# Designing a minibinder against a Bacillus DUF1036 protein

The target was a DUF1036 domain-containing protein from an unclassified Bacillus.

Target sequence: MGLSFHNQTNEKIYVAIAYSDADCQSEGNIQWRKRGWWTITPNNTVLVWNGSANNKMFLYYAENDGPTRIWAGDRFTDLPRTAFNRCWTIPGGTDSRNLGLRLFTATADNFTMNLTP

Starting binder sequence: VSDDDYTAADMLFDMSALMNPEYLRQVRRTPEARRALRRQGRRVRRYFERNGLPVSPELARRIAEAEAMR

Backbone model:
């Protein structure tokens, strides 16, 4: 069970996610953790979060090389360019970008988000 | 996202962000982020209005600050 991303494009895609995490309580009322990056090669699927995804909210951001294609939304945070695992409100250093993530609710215990061209 | 698709869970996430001034100072650096925060302030306000929910003075201030962000 968990959240997976499937790459339906012919290019590598890099994904960052966020999810509710009680260990981030000291961040005020925003108890969310952000993590990246998973690399997904064309036509492959990667599991990025373990557990039942049914009725759980997630955020994600994805991009290919360049980037020339992005999957972005309206909820902004700093995402480091290198791998990271930190609470949502932790600021980035000089190597971070202020990017908007997409918020969604998964609808199955095993949920796959399809990234289309 | 339309107001009809805006859930209580969406509102709780956005309200928590608007009520966290340290977080807001860090993310309001770009025009795109500021535009998004204006929209989020409007959506939280409309959610409370549509559902007849009381708005505390602090929340009202945070909504007004977000909607005025330029």
């Amino acid at each position: 069970m968990g959240l997976s991303f499937h790459n339906q494009t012919n290019e590598k895609i890099y994904v960052a996610i966020a999810y509710s995490d009680a260990d981030c309580q000291s961040e005020g009322n925003i108890q969310w953790r952000k993590r990246g990056w998973w690399t997904i090669t064309p036509n492959n699927t990667v599991l990025v979060w373990n557990g039942s995804a049914n009725n759980k909210m997630f955020l994600y951001y994805a991009e290919n090389d360049g980037p020339t294609r992005i999957w972005a939304g309206d909820r902004f945070t700093d995402l480091p360019r290198t791998a990271f695992n930190r609470c949502w409100t932790i600021p980035g250093g000089t190597d971070s970008r202020n990017l908007g993530l997409r918020l969604f609710t998964a609808t199955a215990d095993n949920f796959t988000m399809n990234l289309t061209p | 996202v339309s107001d009809d698709d805006y859930t209580a869970a969406d509102m709780l996430f956005d309200m928590s962000a608007l009520m966290n001034p340290e977080y807001l100072r860090q993310v309001r650096r770009t025009p795109e982020a500021r535009r998004a925060l204006r929209r989020q302030g409007r959506r939280v306000r409309r959610y409370f209005e549509r559902n007849g929910l009381p708005v505390s003075p602090e929340l009202a201030r945070r909504i007004a600050e977000a909607e005025a962000m330029r």

All structures were computed, and every binding change reflects a model's assessment of the interface rather than a measurement.

## Helix 1 and the preceding loop

The first candidate carried p.Ala17Met in helix 1, where alanine only grazed target Ile30. It was predicted to outperform its parent, the best design to that point, and replaced it. Methionine packed against target Ile30 and Arg75, and binder Gln26 gained a hydrogen bond to the backbone of target Thr89. The longer, flexible side chain probably filled space that alanine left empty.

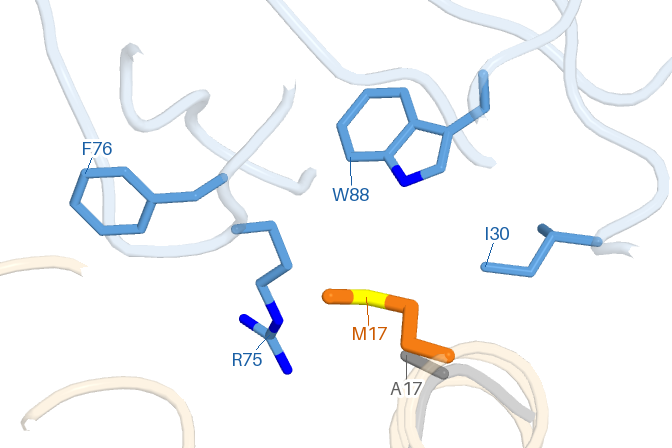
The p.Ala17Met swap near target Ile30 and Arg75, with the old side chain gray, the new one orange and target residues blue. Throughout, dashed lines are the polar contacts of just the one model drawn; the text goes by what most predictions agree on, which may be fewer bonds.

The swap p.Tyr6Asn changed a loop residue that brushed target Arg75. It compromised predicted affinity and was dropped. Asparagine made no lasting contact, and although binder Asp10 gained packing on target Leu103, contacts with target Pro91, Asn98 and Asp74 disappeared. Tyrosine may have helped position the binder.

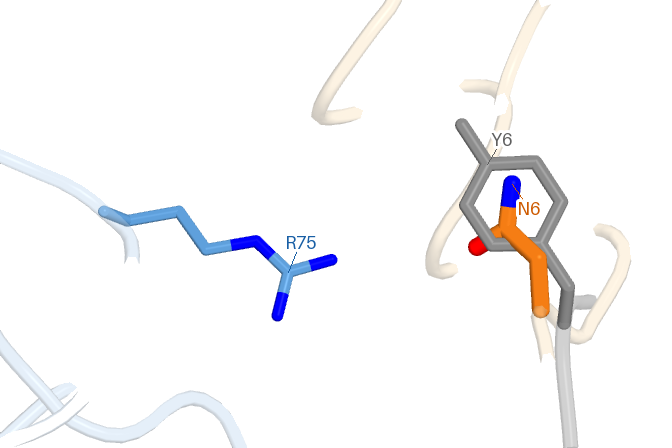
The p.Tyr6Asn swap beside target Arg75.

## Helix 2 and its surroundings

In p.Tyr23Glu, the residue replaced was a helix 2 tyrosine that hydrogen-bonded to the backbone of target Phe76 and packed on target Trp88 and Thr89. Predicted binding was far inferior to the parent's. Glutamate merely skimmed Thr89, and binder Val27 lost its backbone hydrogen bond to target Asn98. A shorter, charged side chain apparently could supply neither the ring's packing nor the hydroxyl's bond.

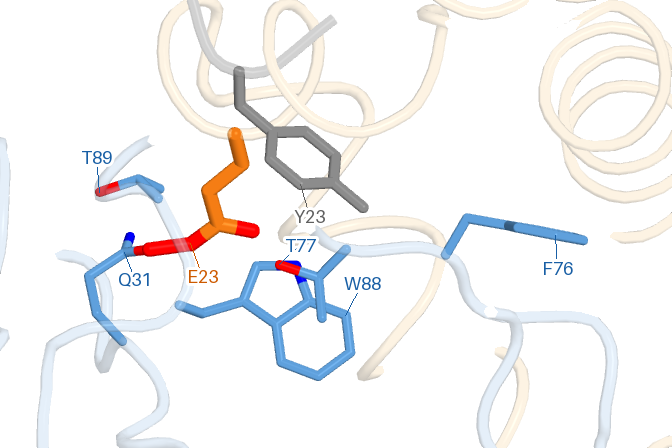
The p.Tyr23Glu swap among target Phe76, Trp88 and Thr89.

The candidate carrying p.Met17Tyr exchanged the methionine resting on target Ile30 and Arg75. It underperformed the parent by a wide margin in the prediction. Tyrosine reached target Arg75, Trp88 and the Phe76 backbone but left Ile30, while binder Phe13 lost target Trp88 and binder Val27 its bond to target Asn98. The rigid ring probably displaced neighbors that methionine had accommodated.

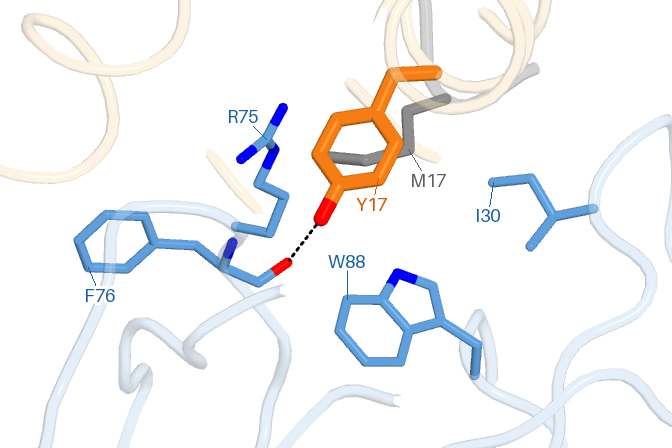
The p.Met17Tyr swap among target Ile30, Arg75, Phe76 and Trp88.

The swap p.Tyr23Phe removed only the hydroxyl from the tyrosine that engaged target Phe76, Trp88 and Thr89. Predicted affinity fell. Phenylalanine sat loosely by Phe76 and Trp88, and binder Val27 again lost its bond, despite new contacts from binder Asp10 and Arg29. Since glutamate had cost more, both ring and hydroxyl probably contributed.

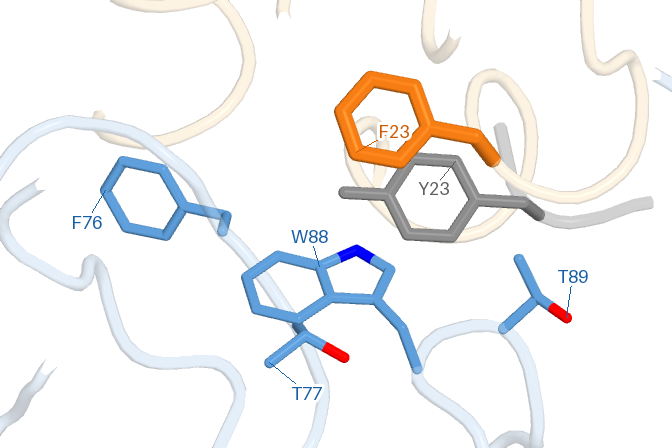
The p.Tyr23Phe swap near target Phe76, Trp88 and Thr89.

In the loop after helix 2, p.Arg29Gln replaced an arginine that formed a salt bridge with target Asp78. The model judged this binder inferior to the parent. Glutamine made only glancing contact with target Asn98, so the lost charge pair was the likely cause.

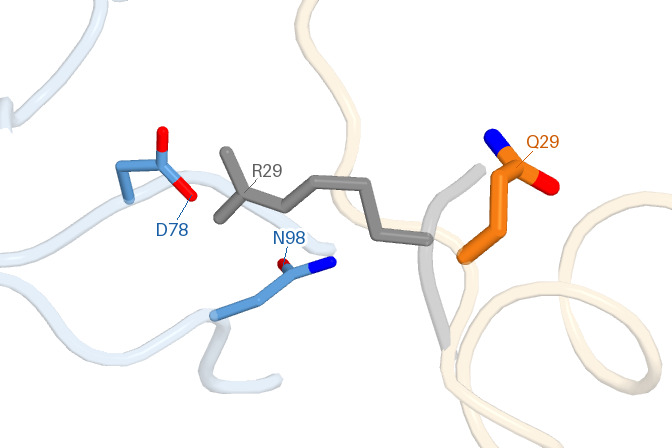
The p.Arg29Gln swap near target Asp78 and Asn98.

The candidate carrying p.Asn20His altered the loop before helix 2, where asparagine lightly touched target Gly28, Asn29, Ile30 and Thr89. It roughly matched the parent in predicted binding and was not retained. Histidine hydrogen-bonded to the backbone of target Glu27 and packed on Glu27, Ile30 and Thr89, but binder Gln26 lost its packing on target Asp78. Gains and losses may have cancelled.

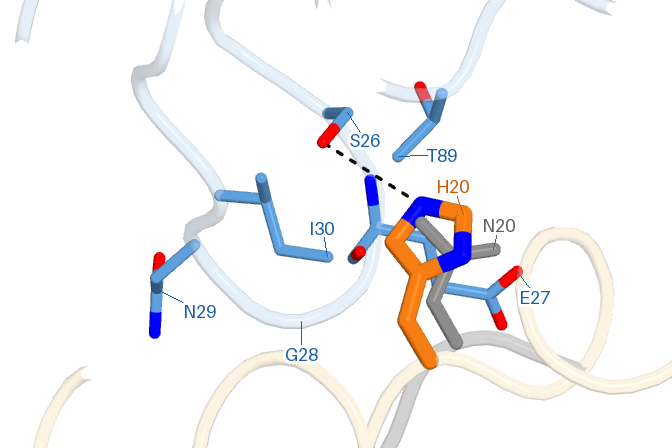
The p.Asn20His swap beside target Glu27, Gly28, Ile30 and Thr89.

## The binding face of helix 1

The swap p.Asp14Tyr replaced an aspartate salt-bridged to target Arg75. It severely compromised predicted affinity. The model could not place this binder reliably, so its contacts were unknown; lost charge and added bulk were both plausible causes.

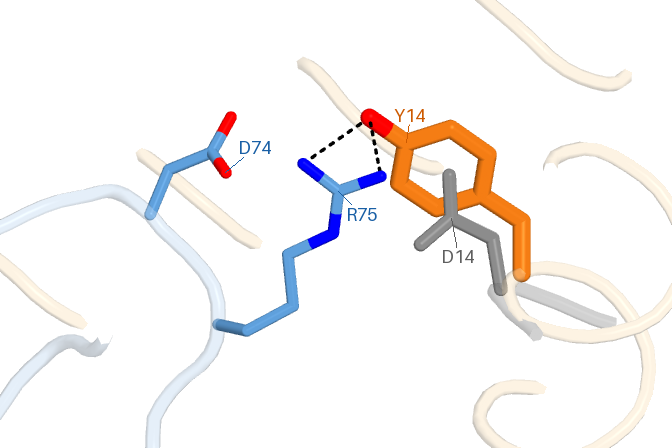
The p.Asp14Tyr swap near target Asp74 and Arg75.

With p.Phe13Ile, the change fell on a ring nestled against target Trp32, Leu59, Arg75 and Trp88. Predicted binding was far inferior to the parent's. Isoleucine kept Trp32 and touched target Met57 and Leu103, but lost the rest, and binder Gln40 lost its hydrogen bond to the backbone of target Asp74. This largely hydrophobic pocket seemed to need a broad aromatic side chain.

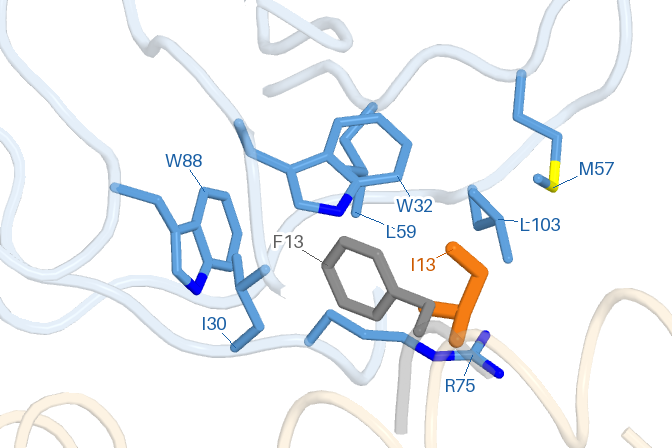
The p.Phe13Ile swap among target Trp32, Met57, Leu59, Arg75, Trp88 and Leu103.

The candidate carrying p.Asp10Glu lengthened a side chain that scarcely reached target Met57, Arg75 and Leu103. It was predicted to outperform the parent and became the new one, carrying Met17 with it. Glutamate packed on Leu103, probably because the extra methylene added reach without changing the charge.

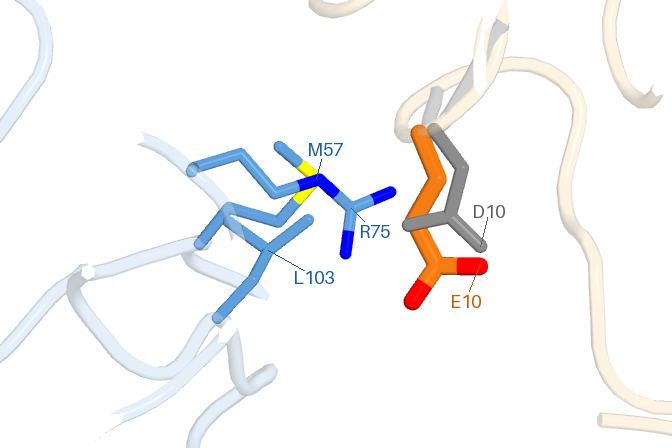
The p.Asp10Glu swap near target Met57, Arg75 and Leu103.

## Side chains across the helices

In helix 2, p.Val27Leu replaced a valine that packed on target Phe76 and hydrogen-bonded through its backbone to target Asn98. The swap reduced predicted affinity. Leucine still met Phe76, but the bond vanished, suggesting that the larger side chain had shifted the backbone.

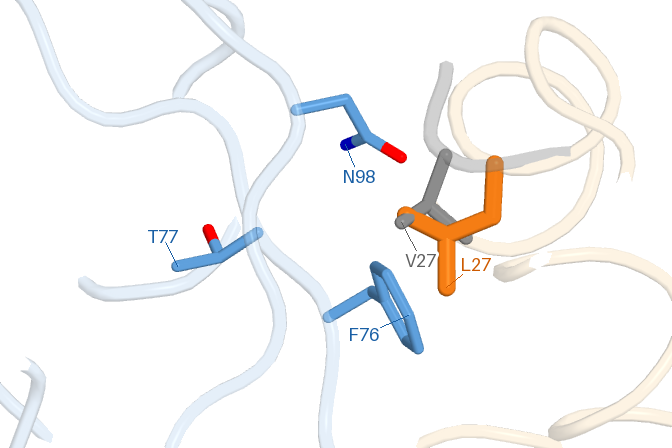
The p.Val27Leu swap near target Phe76 and Asn98.

The swap p.Leu12Phe involved a helix 1 residue with no persistent target contact. Predicted binding stayed about on par with the parent, which was kept. Phenylalanine also remained clear of the target, a likely reason for the tolerance, although binder Thr30 gained a hydrogen bond to target Asn98.

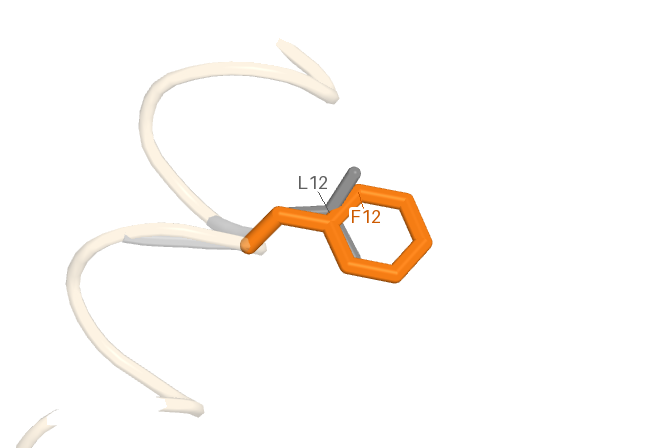
The p.Leu12Phe swap, with no target residue close enough to be drawn.

The candidate carrying p.Ala36Tyr enlarged a helix 3 residue lying against target Asp74 and Phe76. It was predicted to underperform the parent. Tyrosine kept both contacts and added target Arg75, but binder Gln40 lost its bond to the Asp74 backbone. The ring may have wedged the helix away.

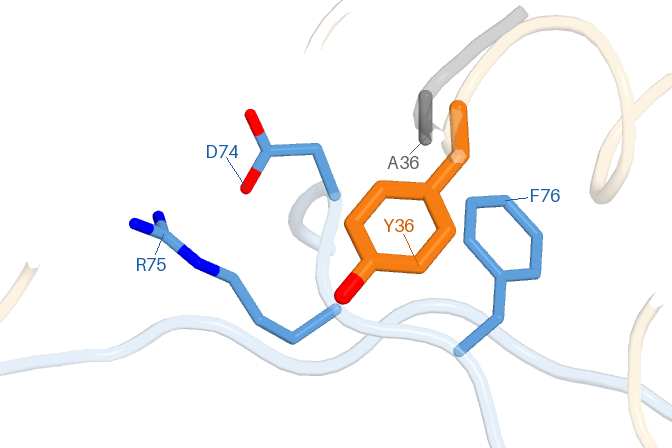
The p.Ala36Tyr swap against target Asp74, Arg75 and Phe76.

Further along helix 3, p.Arg39Glu reversed the charge of a residue that had formed a salt bridge with target Asp74 in the starting design but only brushed it in the parent. The swap largely spared predicted affinity and was not carried forward. Glutamate made no stable contact, suggesting that this position contributed little.

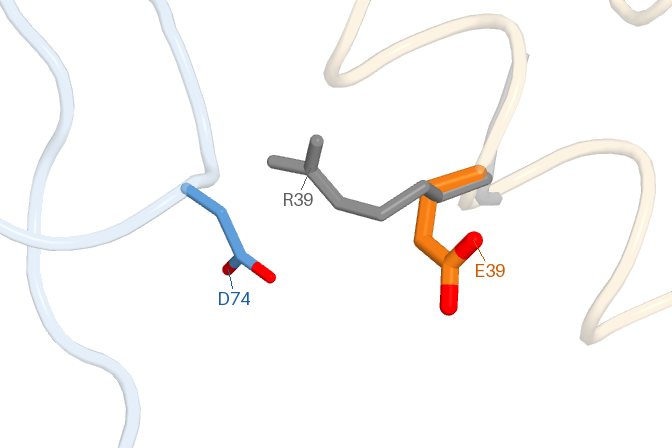
The p.Arg39Glu swap near target Asp74.

## Around target Arg75 and Phe76

The swap p.Phe13Pro removed the helix 1 ring that packed on target Trp32, Leu59, Arg75 and Trp88. The model rated binding far inferior to the parent's and found no trustworthy arrangement for the complex. Like isoleucine, proline lacked the aromatic surface, and it may also have distorted the helix.

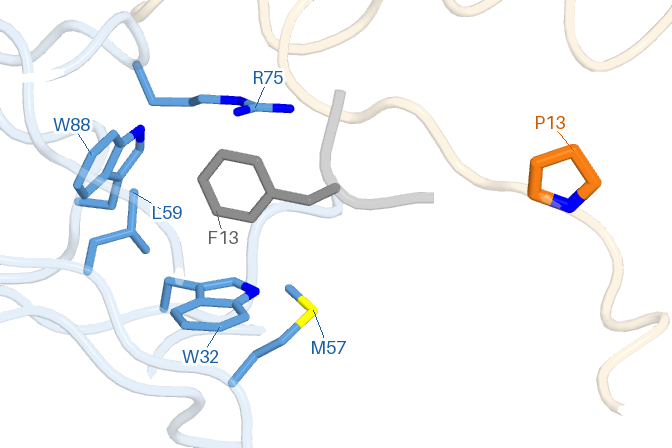
The p.Phe13Pro variant laid onto the parent's pose, near target Trp32, Leu59, Arg75 and Trp88.

The candidate carrying p.Tyr6Phe took the hydroxyl from the loop tyrosine that grazed target Arg75. It underperformed the parent in the prediction. Phenylalanine touched Arg75 just as lightly, and binder Arg43 gained a salt bridge with target Asp74. These contacts did not explain the decline.

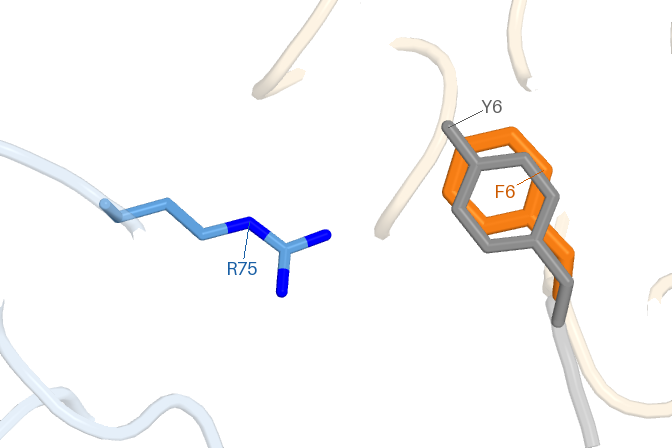
The p.Tyr6Phe swap beside target Arg75.

In helix 1, p.Asp14Leu put a similarly sized, nonpolar residue in place of the aspartate paired with target Arg75. Predicted affinity dropped sharply. Leucine packed on Arg75, and binder Tyr6, Glu10 and Gln26 gained contacts, but the salt bridge and binder Val27's bond to target Asn98 were gone. Taken with the tyrosine result, this pointed to a need for negative charge.

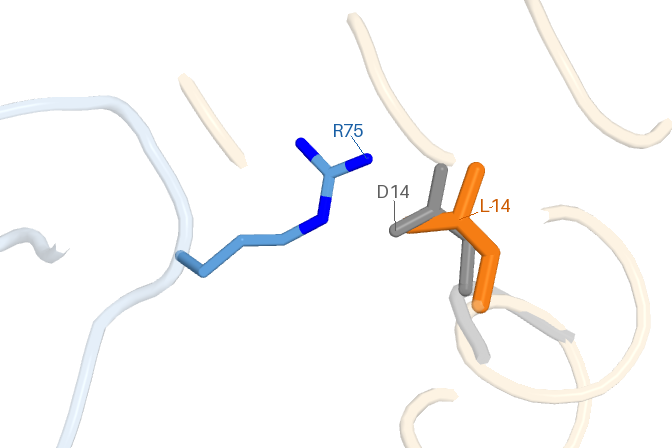
The p.Asp14Leu swap beside target Arg75.

In helix 3, p.Ala33Arg replaced an alanine packed on target Phe76. This binder was predicted to be far inferior to the parent. Arginine kept Phe76, reached target Asn98 and formed a salt bridge with target Asp78, while binder Arg43 paired with target Asp74. However, binder Val27 lost its bond to Asn98 and binder Ala36 its packing on Asp74. The long side chain probably disturbed a close fit.

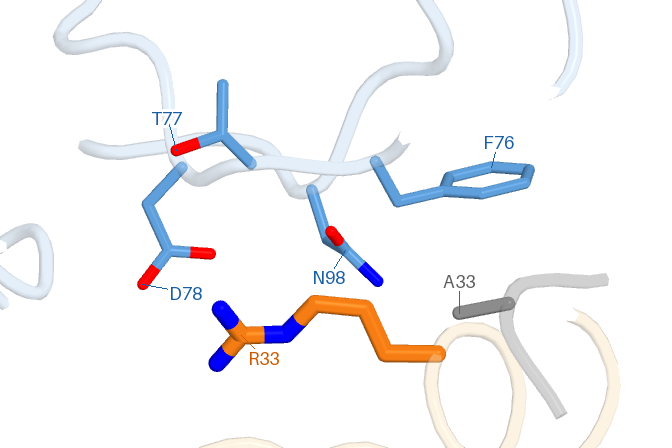
The p.Ala33Arg swap among target Phe76, Asp78 and Asn98.

## What the target favored

The best design carried p.Asp10Glu + p.Ala17Met. It was predicted to bind far better than the starting design, with a confidently modelled interface.

Final binder sequence: VSDDDYTAAEMLFDMSMLMNPEYLRQVRRTPEARRALRRQGRRVRRYFERNGLPVSPELARRIAEAEAMR

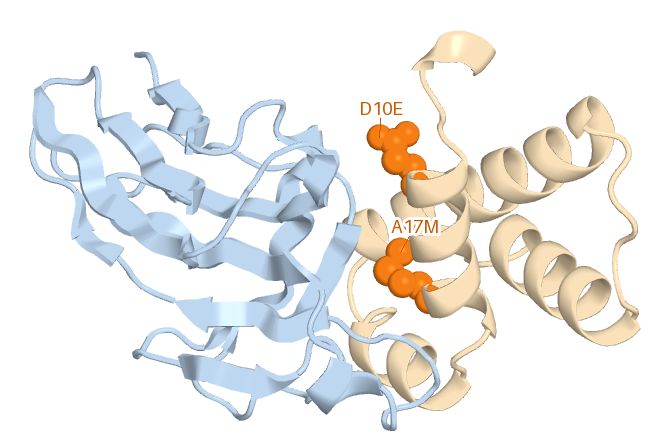
The final complex, with the target pale blue, the binder pale orange and the side chains changed by p.Asp10Glu + p.Ala17Met as orange spheres.

The predictions favored an interface built on binder Phe13, Asp14 and Tyr23: an aromatic ring against target Trp32, Leu59 and Trp88, a negative charge facing target Arg75, and a ring whose hydroxyl reached the backbone of target Phe76. Around these, they favored flexible Met17 on target Ile30, Glu10 reaching target Leu103, and positive Arg29 opposite target Asp78. Binder Tyr6 was also preferred, for unclear reasons, whereas binder positions 12, 20 and 39 tolerated the swaps tried.

The changes to avoid, by these predictions, were stripping those rings or charges, placing a rigid ring at binder position 17, and enlarging binder Val27, Ala33 or Ala36 against target Phe76. Added contacts often accompanied weaker predicted binding when the hydrogen bond to target Asn98 or to the backbone of target Asp74 was lost.